The binder covers a largely helical surface of the low molecular weight protein-tyrosine-phosphatase Ptp from Acidipropionibacterium jensenii, where leucine, proline and methionine side chains lie among charged and polar ones. Every structure and outcome described here is computed, and none comes from a binding measurement.

Target sequence: MAFEILVVCTGNICRSPIAAQLLAVGLDAAHVHSAGVAAVVGSDIASGMLEAIERAGVPVVPHAARQVTEPMIAHSDLVLTMDTDQRSWILGRVPMALKRAYTLREFALICDYLDTSGEITWPVRLDDESRLQDLMDRASQQRGRFPLGPNLVIDDPFRREAEDYDRALAEIRAAVDQIVTTVRHSPRNRAAQIG

Starting design, an 80-residue minibinder: MDELEYIFRLISEYEDYELRYYLQIIYDVLEDGEATEDSLEEFIDLLDELSEGDDEDYNEILEEFKKLFREKYERKKRRQ

Folding the sequences together gives this model.
Amino acid sequence: MAFEILVVCTGNICRSPIAAQLLAVGLDAAHVHSAGVAAVVGSDIASGMLEAIERAGVPVVPHAARQVTEPMIAHSDLVLTMDTDQRSWILGRVPMALKRAYTLREFALICDYLDTSGEITWPVRLDDESRLQDLMDRASQQRGRFPLGPNLVIDDPFRREAEDYDRALAEIRAAVDQIVTTVRHSPRNRAAQIG
Amino acid sequence: MDELEYIFRLISEYEDYELRYYLQIIYDVLEDGEATEDSLEEFIDLLDELSEGDDEDYNEILEEFKKLFREKYERKKRRQ
């Protein structure tokens, strides 16, 4: 069974679809899906986000927004929200997700810490699914290391300015890149690059 | 002093940042209006799984949090 990641935002038309697509490209061993807590069901990516994606040269695939359900949450190994309001919505309905629901930026910051601290010691041949499972265990031990605040959330750009969409996209790309880098790197390769 | 801040101060003496973080998340669920009677009780069960088994002072702090959480939930429910 593949490692299941669910990415959640409000409408499922700006933040979570792009985050999910970028994660899916970077994490071959994971099934990455997206949904919204108040989804614009059936809609494709919002035009403001499509414009930001075009400016950044990011490819995008067709998308149909969907409402998050309790079974989606229950079947996910990792739930990544764009902000804490979405996390509260999820946990109010599926409390058992407490230890596997993170904001995207929180999880990325934990990955950055684990990656740079040298605590990850995976054998080069360890498959990506096993790396993801171990990462979940290690990430749980690091919760609370980083202060809560705006650096742990990605604000909703919907119906705001082009700059707001560009910023949301940049924050998503940075967070996703850190997660992917952490899963795919080996400590041996990192030490050789530093040294 | 907010009752939650007092509990967090007691927890800080144990340097258990993970527990403090989970308590904050659970409290946020309540403050955001997403808690239900079923989810409240399930969170309390999860906190029992997080507790240090034989540390009586630590477990007393968790019992104070559970009491606070239930009381605030009941107050919020009555105001609605």

Each variant is built on the incumbent, the best design so far, and compared with it. Residues belong to the binder unless marked as the target's.

## Variant 1

Y21->N + D28->Y + V29->L + D32->A underperforms the starting design in silico. In helix 2, Y21 hydrogen-bonds to target R87 and E106. The shorter asparagine loses both bonds and finds target R143 instead, while A32 gives up a bond to target S88. A new contact between Y28 and target L148 apparently cannot compensate.

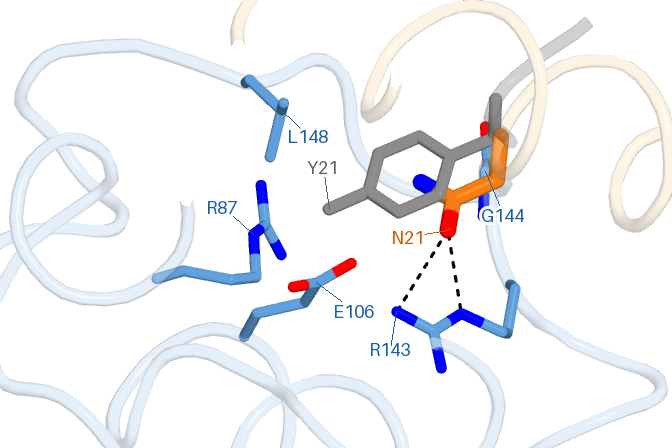
Y21->N beside target R87, E106 and R143, with the old side chain gray, the new one orange and target residues blue. Dashes in these pictures mark polar contacts in a single prediction; the text counts only contacts that most of the models share.

## Variant 2

Y22->D + E34->Y + A35->L + T36->I is predicted to be beneficial and becomes the incumbent. In helix 2, D22 turns simple contacts with target K99 and R143 into salt bridges. In the following loop, Y34 gives up a salt bridge to target R93 but stays against target S88 and W89, and I36 meets target R93 and forms a backbone hydrogen bond with target G92. Charge pairing and a closer loop may both help.

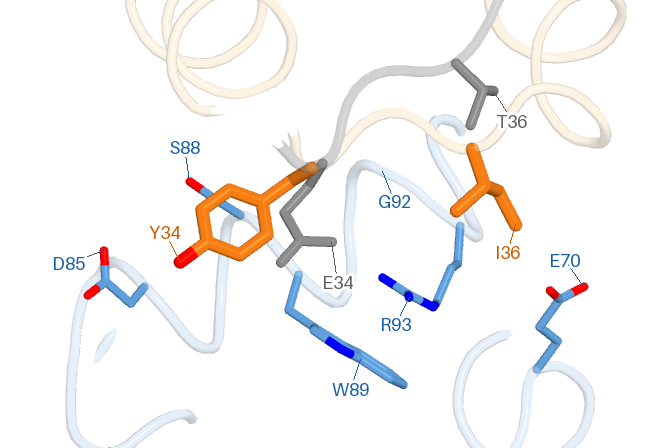
E34->Y + T36->I near target S88, W89, G92 and R93.

## Variant 3

Y21->D + V29->A + E42->D + L50->Q is predicted to be strongly deleterious. D21 loses the tyrosine's hydrogen bonds and places a negative charge near target E106, a likely source of repulsion. The smaller A29 only grazes target S88, and D42 no longer reaches target M96.

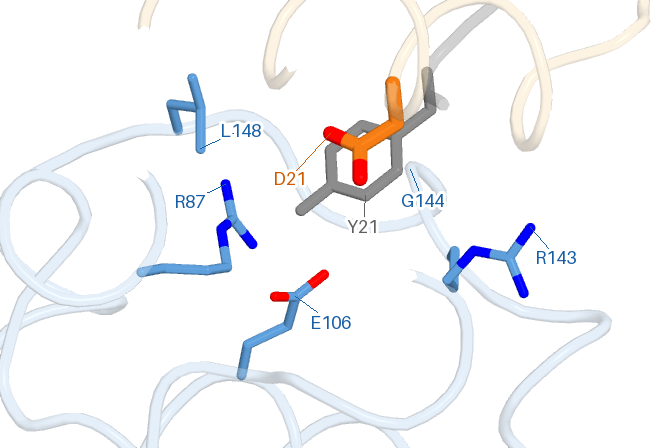
Y21->D with target R87, E106 and G144.

## Variant 4

With L35->Y + L46->D + L50->V, the design underperforms by a wide margin in silico. L46, in helix 3, covers target P95, M96 and L98, whereas aspartate reaches only the proline. V50 picks up the other two, but a carboxylate beside this nonpolar patch probably pays for shedding water without finding a partner.

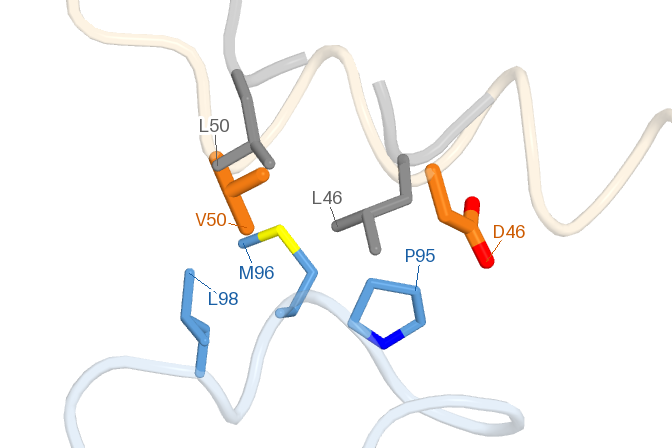
L46->D + L50->V by target P95, M96 and L98, with the old binder laid onto the new pose.

## Variant 5

E18->D + F43->L is predicted to be neutral, so the incumbent stays. D18 draws back from target Q141. In helix 3, L43 loses touch with target G92 but keeps target P95. New contacts from V29 to target L91 and from L35 to target G92 may offset these losses.

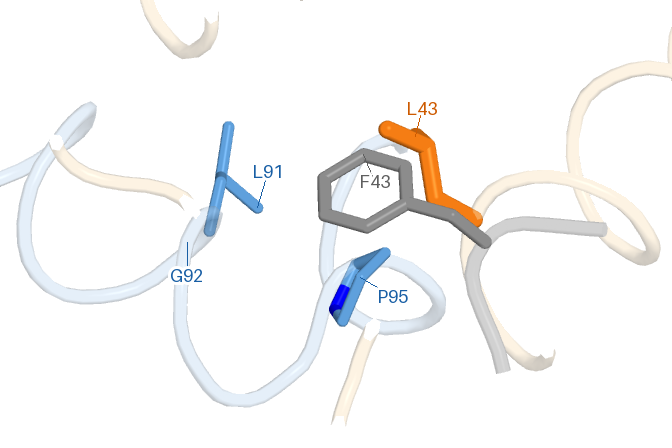
F43->L next to target L91, G92 and P95.

## Variant 6

Y17->F + Y34->W + E42->S roughly matches the incumbent in silico and is not kept. Both new loop aromatics spread further, F17 to target Q142 and R143 and W34 to target D85. S42, however, loses the glutamate's hydrogen bond to the backbone of target M96, so gains and losses may cancel.

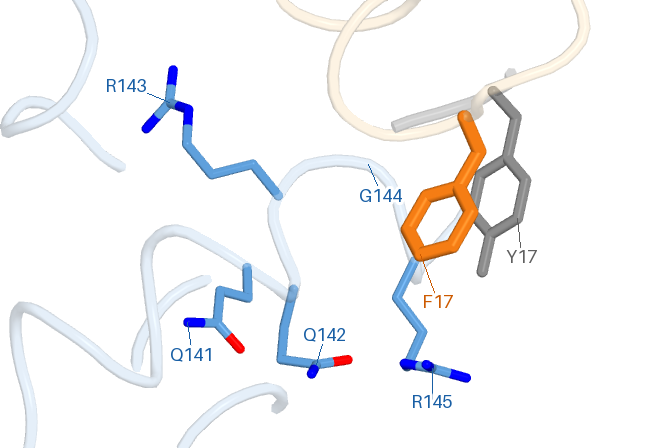
Y17->F along target Q142, R143, G144 and R145.

## Variant 7

I25->A + F43->W outperforms the incumbent in silico and replaces it. Tryptophan retains the contact with target P95, rests against target L91 and hydrogen-bonds to that leucine's backbone, which a phenylalanine ring cannot do. In helix 2, A25 largely withdraws from target R87 and L98. It may make room for the larger ring, but neither mutation is tested alone.

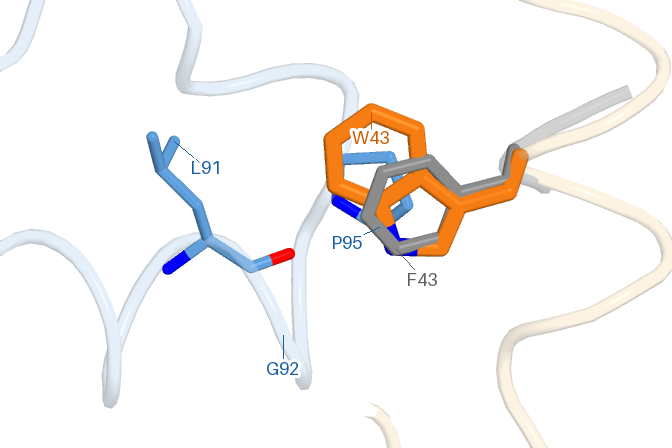
F43->W with target L91, G92 and P95.

## Variant 8

The pair I26->T + Y34->F is predicted to be deleterious. T26, in helix 2, loses the isoleucine's nonpolar contact with target L98. F34 still lies against target S88 and W89 but lacks the hydroxyl to bond with target D85. Either loss could matter, as could the broken salt bridge from D22 to target K99.

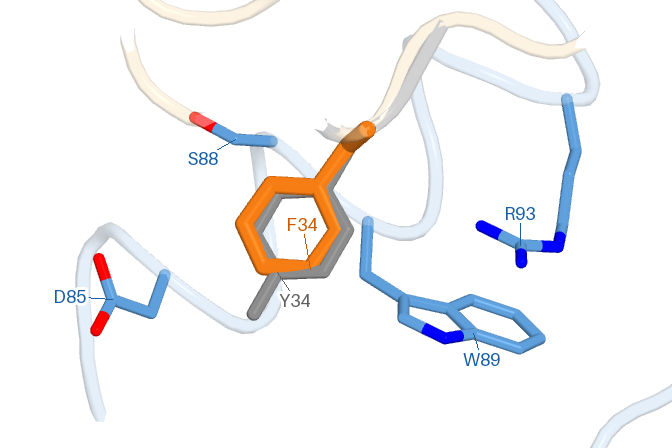
Y34->F beside target D85, S88 and W89.

## Variant 9

Y34->M + L35->S + W43->F + E49->L severely underperforms in silico. The binder cannot be placed reliably, so its new contacts are unknown. Removing the groups through which Y34 bonds to target D85 and W43 to target L91 is a plausible cause.

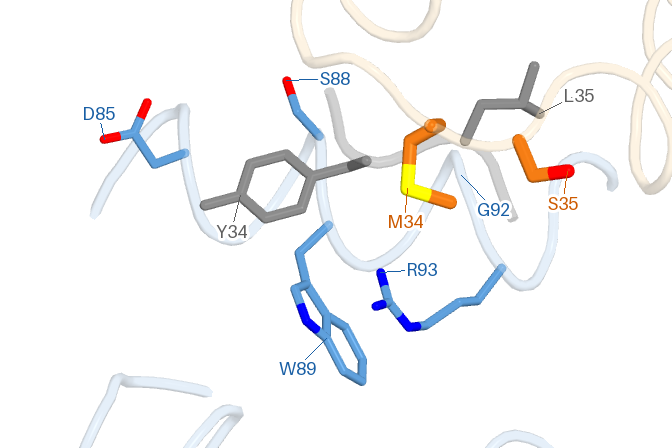
Y34->M + L35->S with target D85, W89 and G92.

## Variant 10

S12->E + Y17->G + E42->L is predicted to be beneficial, and all three mutations carry forward. Position 12, in helix 1, has no stable contact before or after, and position 17 only skims the target. Leucine touches target P95 as glutamate does, and may suit that nonpolar ring better. Elsewhere, E18 gains contact with target R143, but Y21 loses its bond to target R87 and D22 its bridge to target K99. The contacts do not clearly explain the gain.

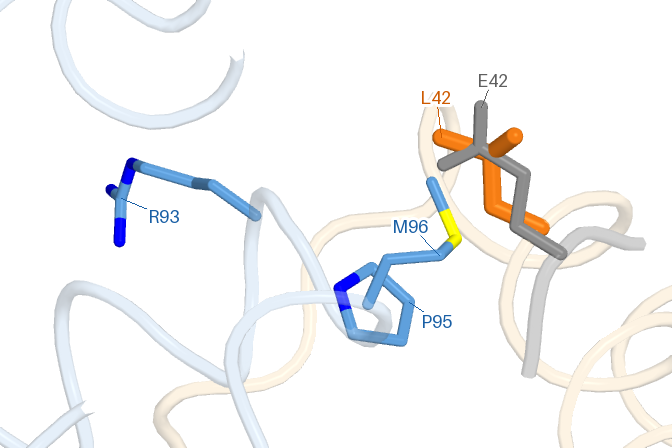
E42->L near target R93, P95 and M96.

## Variant 11

For Y21->E + I26->Y + L42->W + L46->D, the predicted effect is strongly deleterious. No dependable model of the complex emerges. Acids replace both the tyrosine that bonds to target E106 and the leucine that covers target P95 and L98, suggesting the same mismatches as in variants 3 and 4. The two larger rings may also crowd the interface.

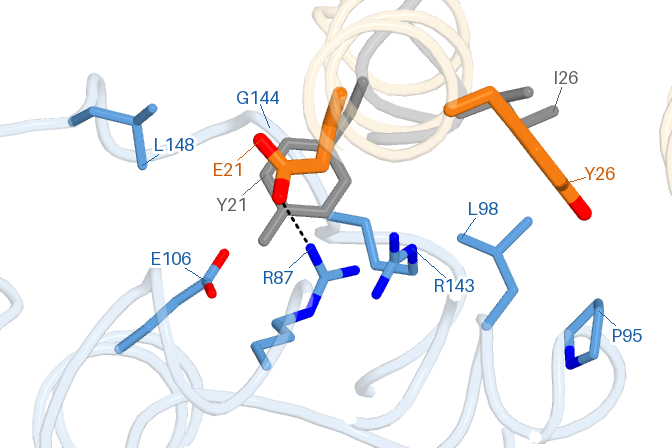
Y21->E + I26->Y with target R87, L98, E106 and R143.

## Variant 12

V29->I + I36->R + L46->I greatly underperforms the incumbent in silico. R36 gains a salt bridge to target E70 but brings its positive charge close to target R93, with which S39 loses its hydrogen bond. I29 shifts from target S88 to target G92, and I46 from target L98 to target M96. Repulsion and altered side-chain shape may each contribute.

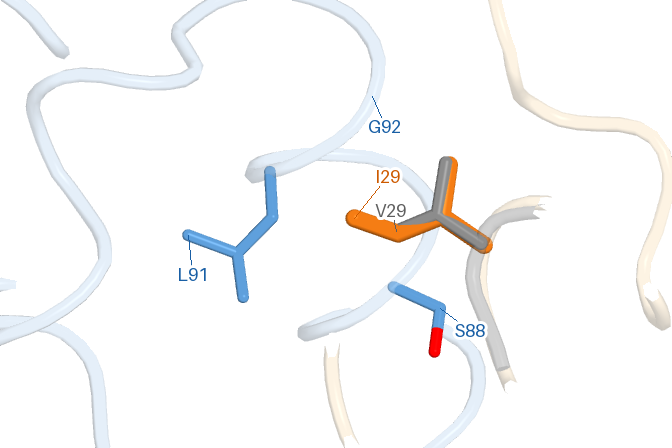
V29->I among target S88, L91 and G92.

## Variant 13

D38->G + E49->M is predicted to be highly deleterious. Neither original helix 3 residue holds a stable contact, and methionine even adds one with target M96. The cause may be indirect: flexible glycine tends to destabilize helices, and neighbouring S39 loses its hydrogen bond to the backbone of target R93.

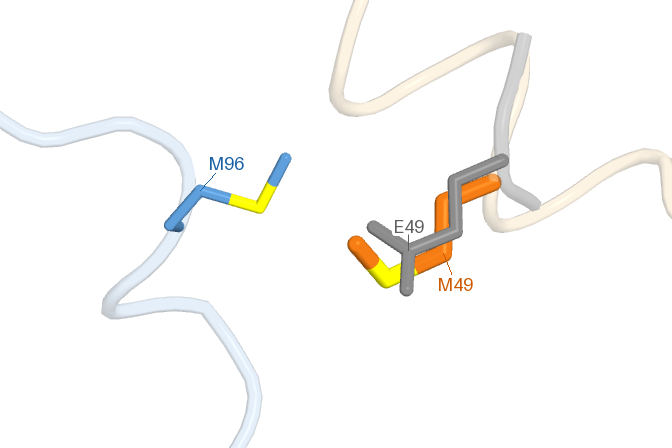
E49->M beside target M96.

## Variant 14

In silico, L35->K + L46->E underperforms by a large margin. E46 keeps target P95 but loses target L98, again putting an acid at the nonpolar patch. K35 only brushes target R93. Position 46 is the likelier cause given the earlier acids there, although the lysine may add to the cost.

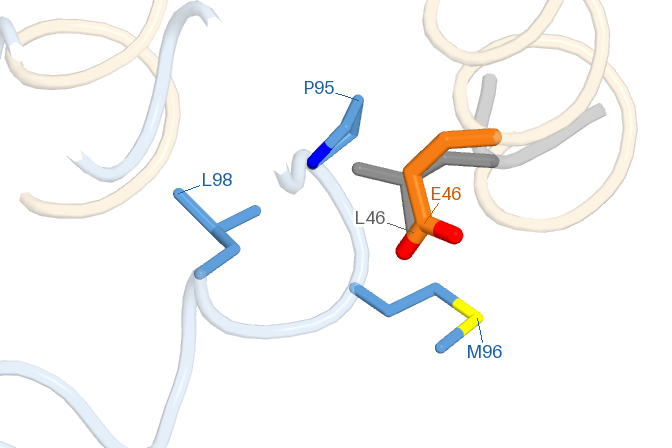
L46->E near target P95, M96 and L98.

## Variant 15

Y34->V + L42->V is predicted to be deleterious. V34 keeps target S88 and W89 and gains a backbone hydrogen bond with target R93, but no longer reaches target D85. V42 adds contact with target M96, while S39 loses its bond to target R93. The new contacts seem not to make up for the lost ring and serine bond.

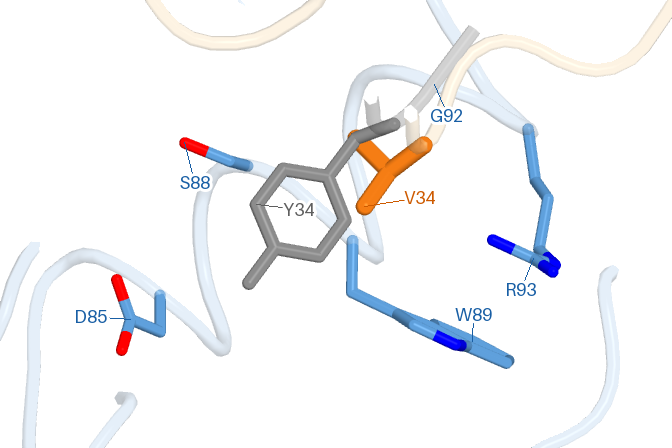
Y34->V with target D85, S88, W89 and R93.

## The resulting design

Variant 10 is the best overall. It far outperforms the start in silico and has a confidently predicted interface. It carries S12->E + Y17->G + Y22->D + I25->A + E34->Y + A35->L + T36->I + E42->L + F43->W.

Final sequence: MDELEYIFRLIEEYEDGELRYDLQAIYDVLEDGYLIEDSLELWIDLLDELSEGDDEDYNEILEEFKKLFREKYERKKRRQ

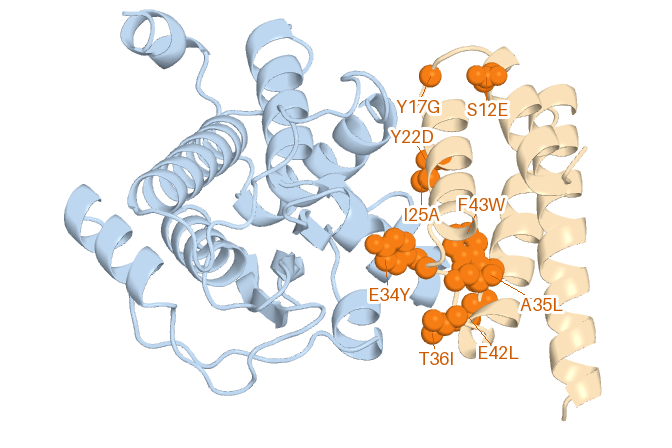
The whole final complex, with the target pale blue, the binder pale orange and side chains that differ from the start as orange spheres.

Because mutations always come in groups, preferences at single positions are inferences. The predictions favor nonpolar cover for target L91, P95 and L98, supplied by I26, V29, L42, W43 and L46. Tryptophan at 43 also hydrogen-bonds to the backbone of target L91 and G92.

Around this core, they favor tyrosine at 21 to reach target E106, an acid at 22 to pair with target R143, and a large aromatic at 34, tyrosine or possibly tryptophan, across target D85, S88 and W89. Target R93 is met by an uncharged I36 and a hydrogen-bonding S39.

The predictions disfavor designs with acids at 21 or 46, a small polar residue at 26, positive charges at 35 or 36 near target R93, or glycine at 38 in helix 3.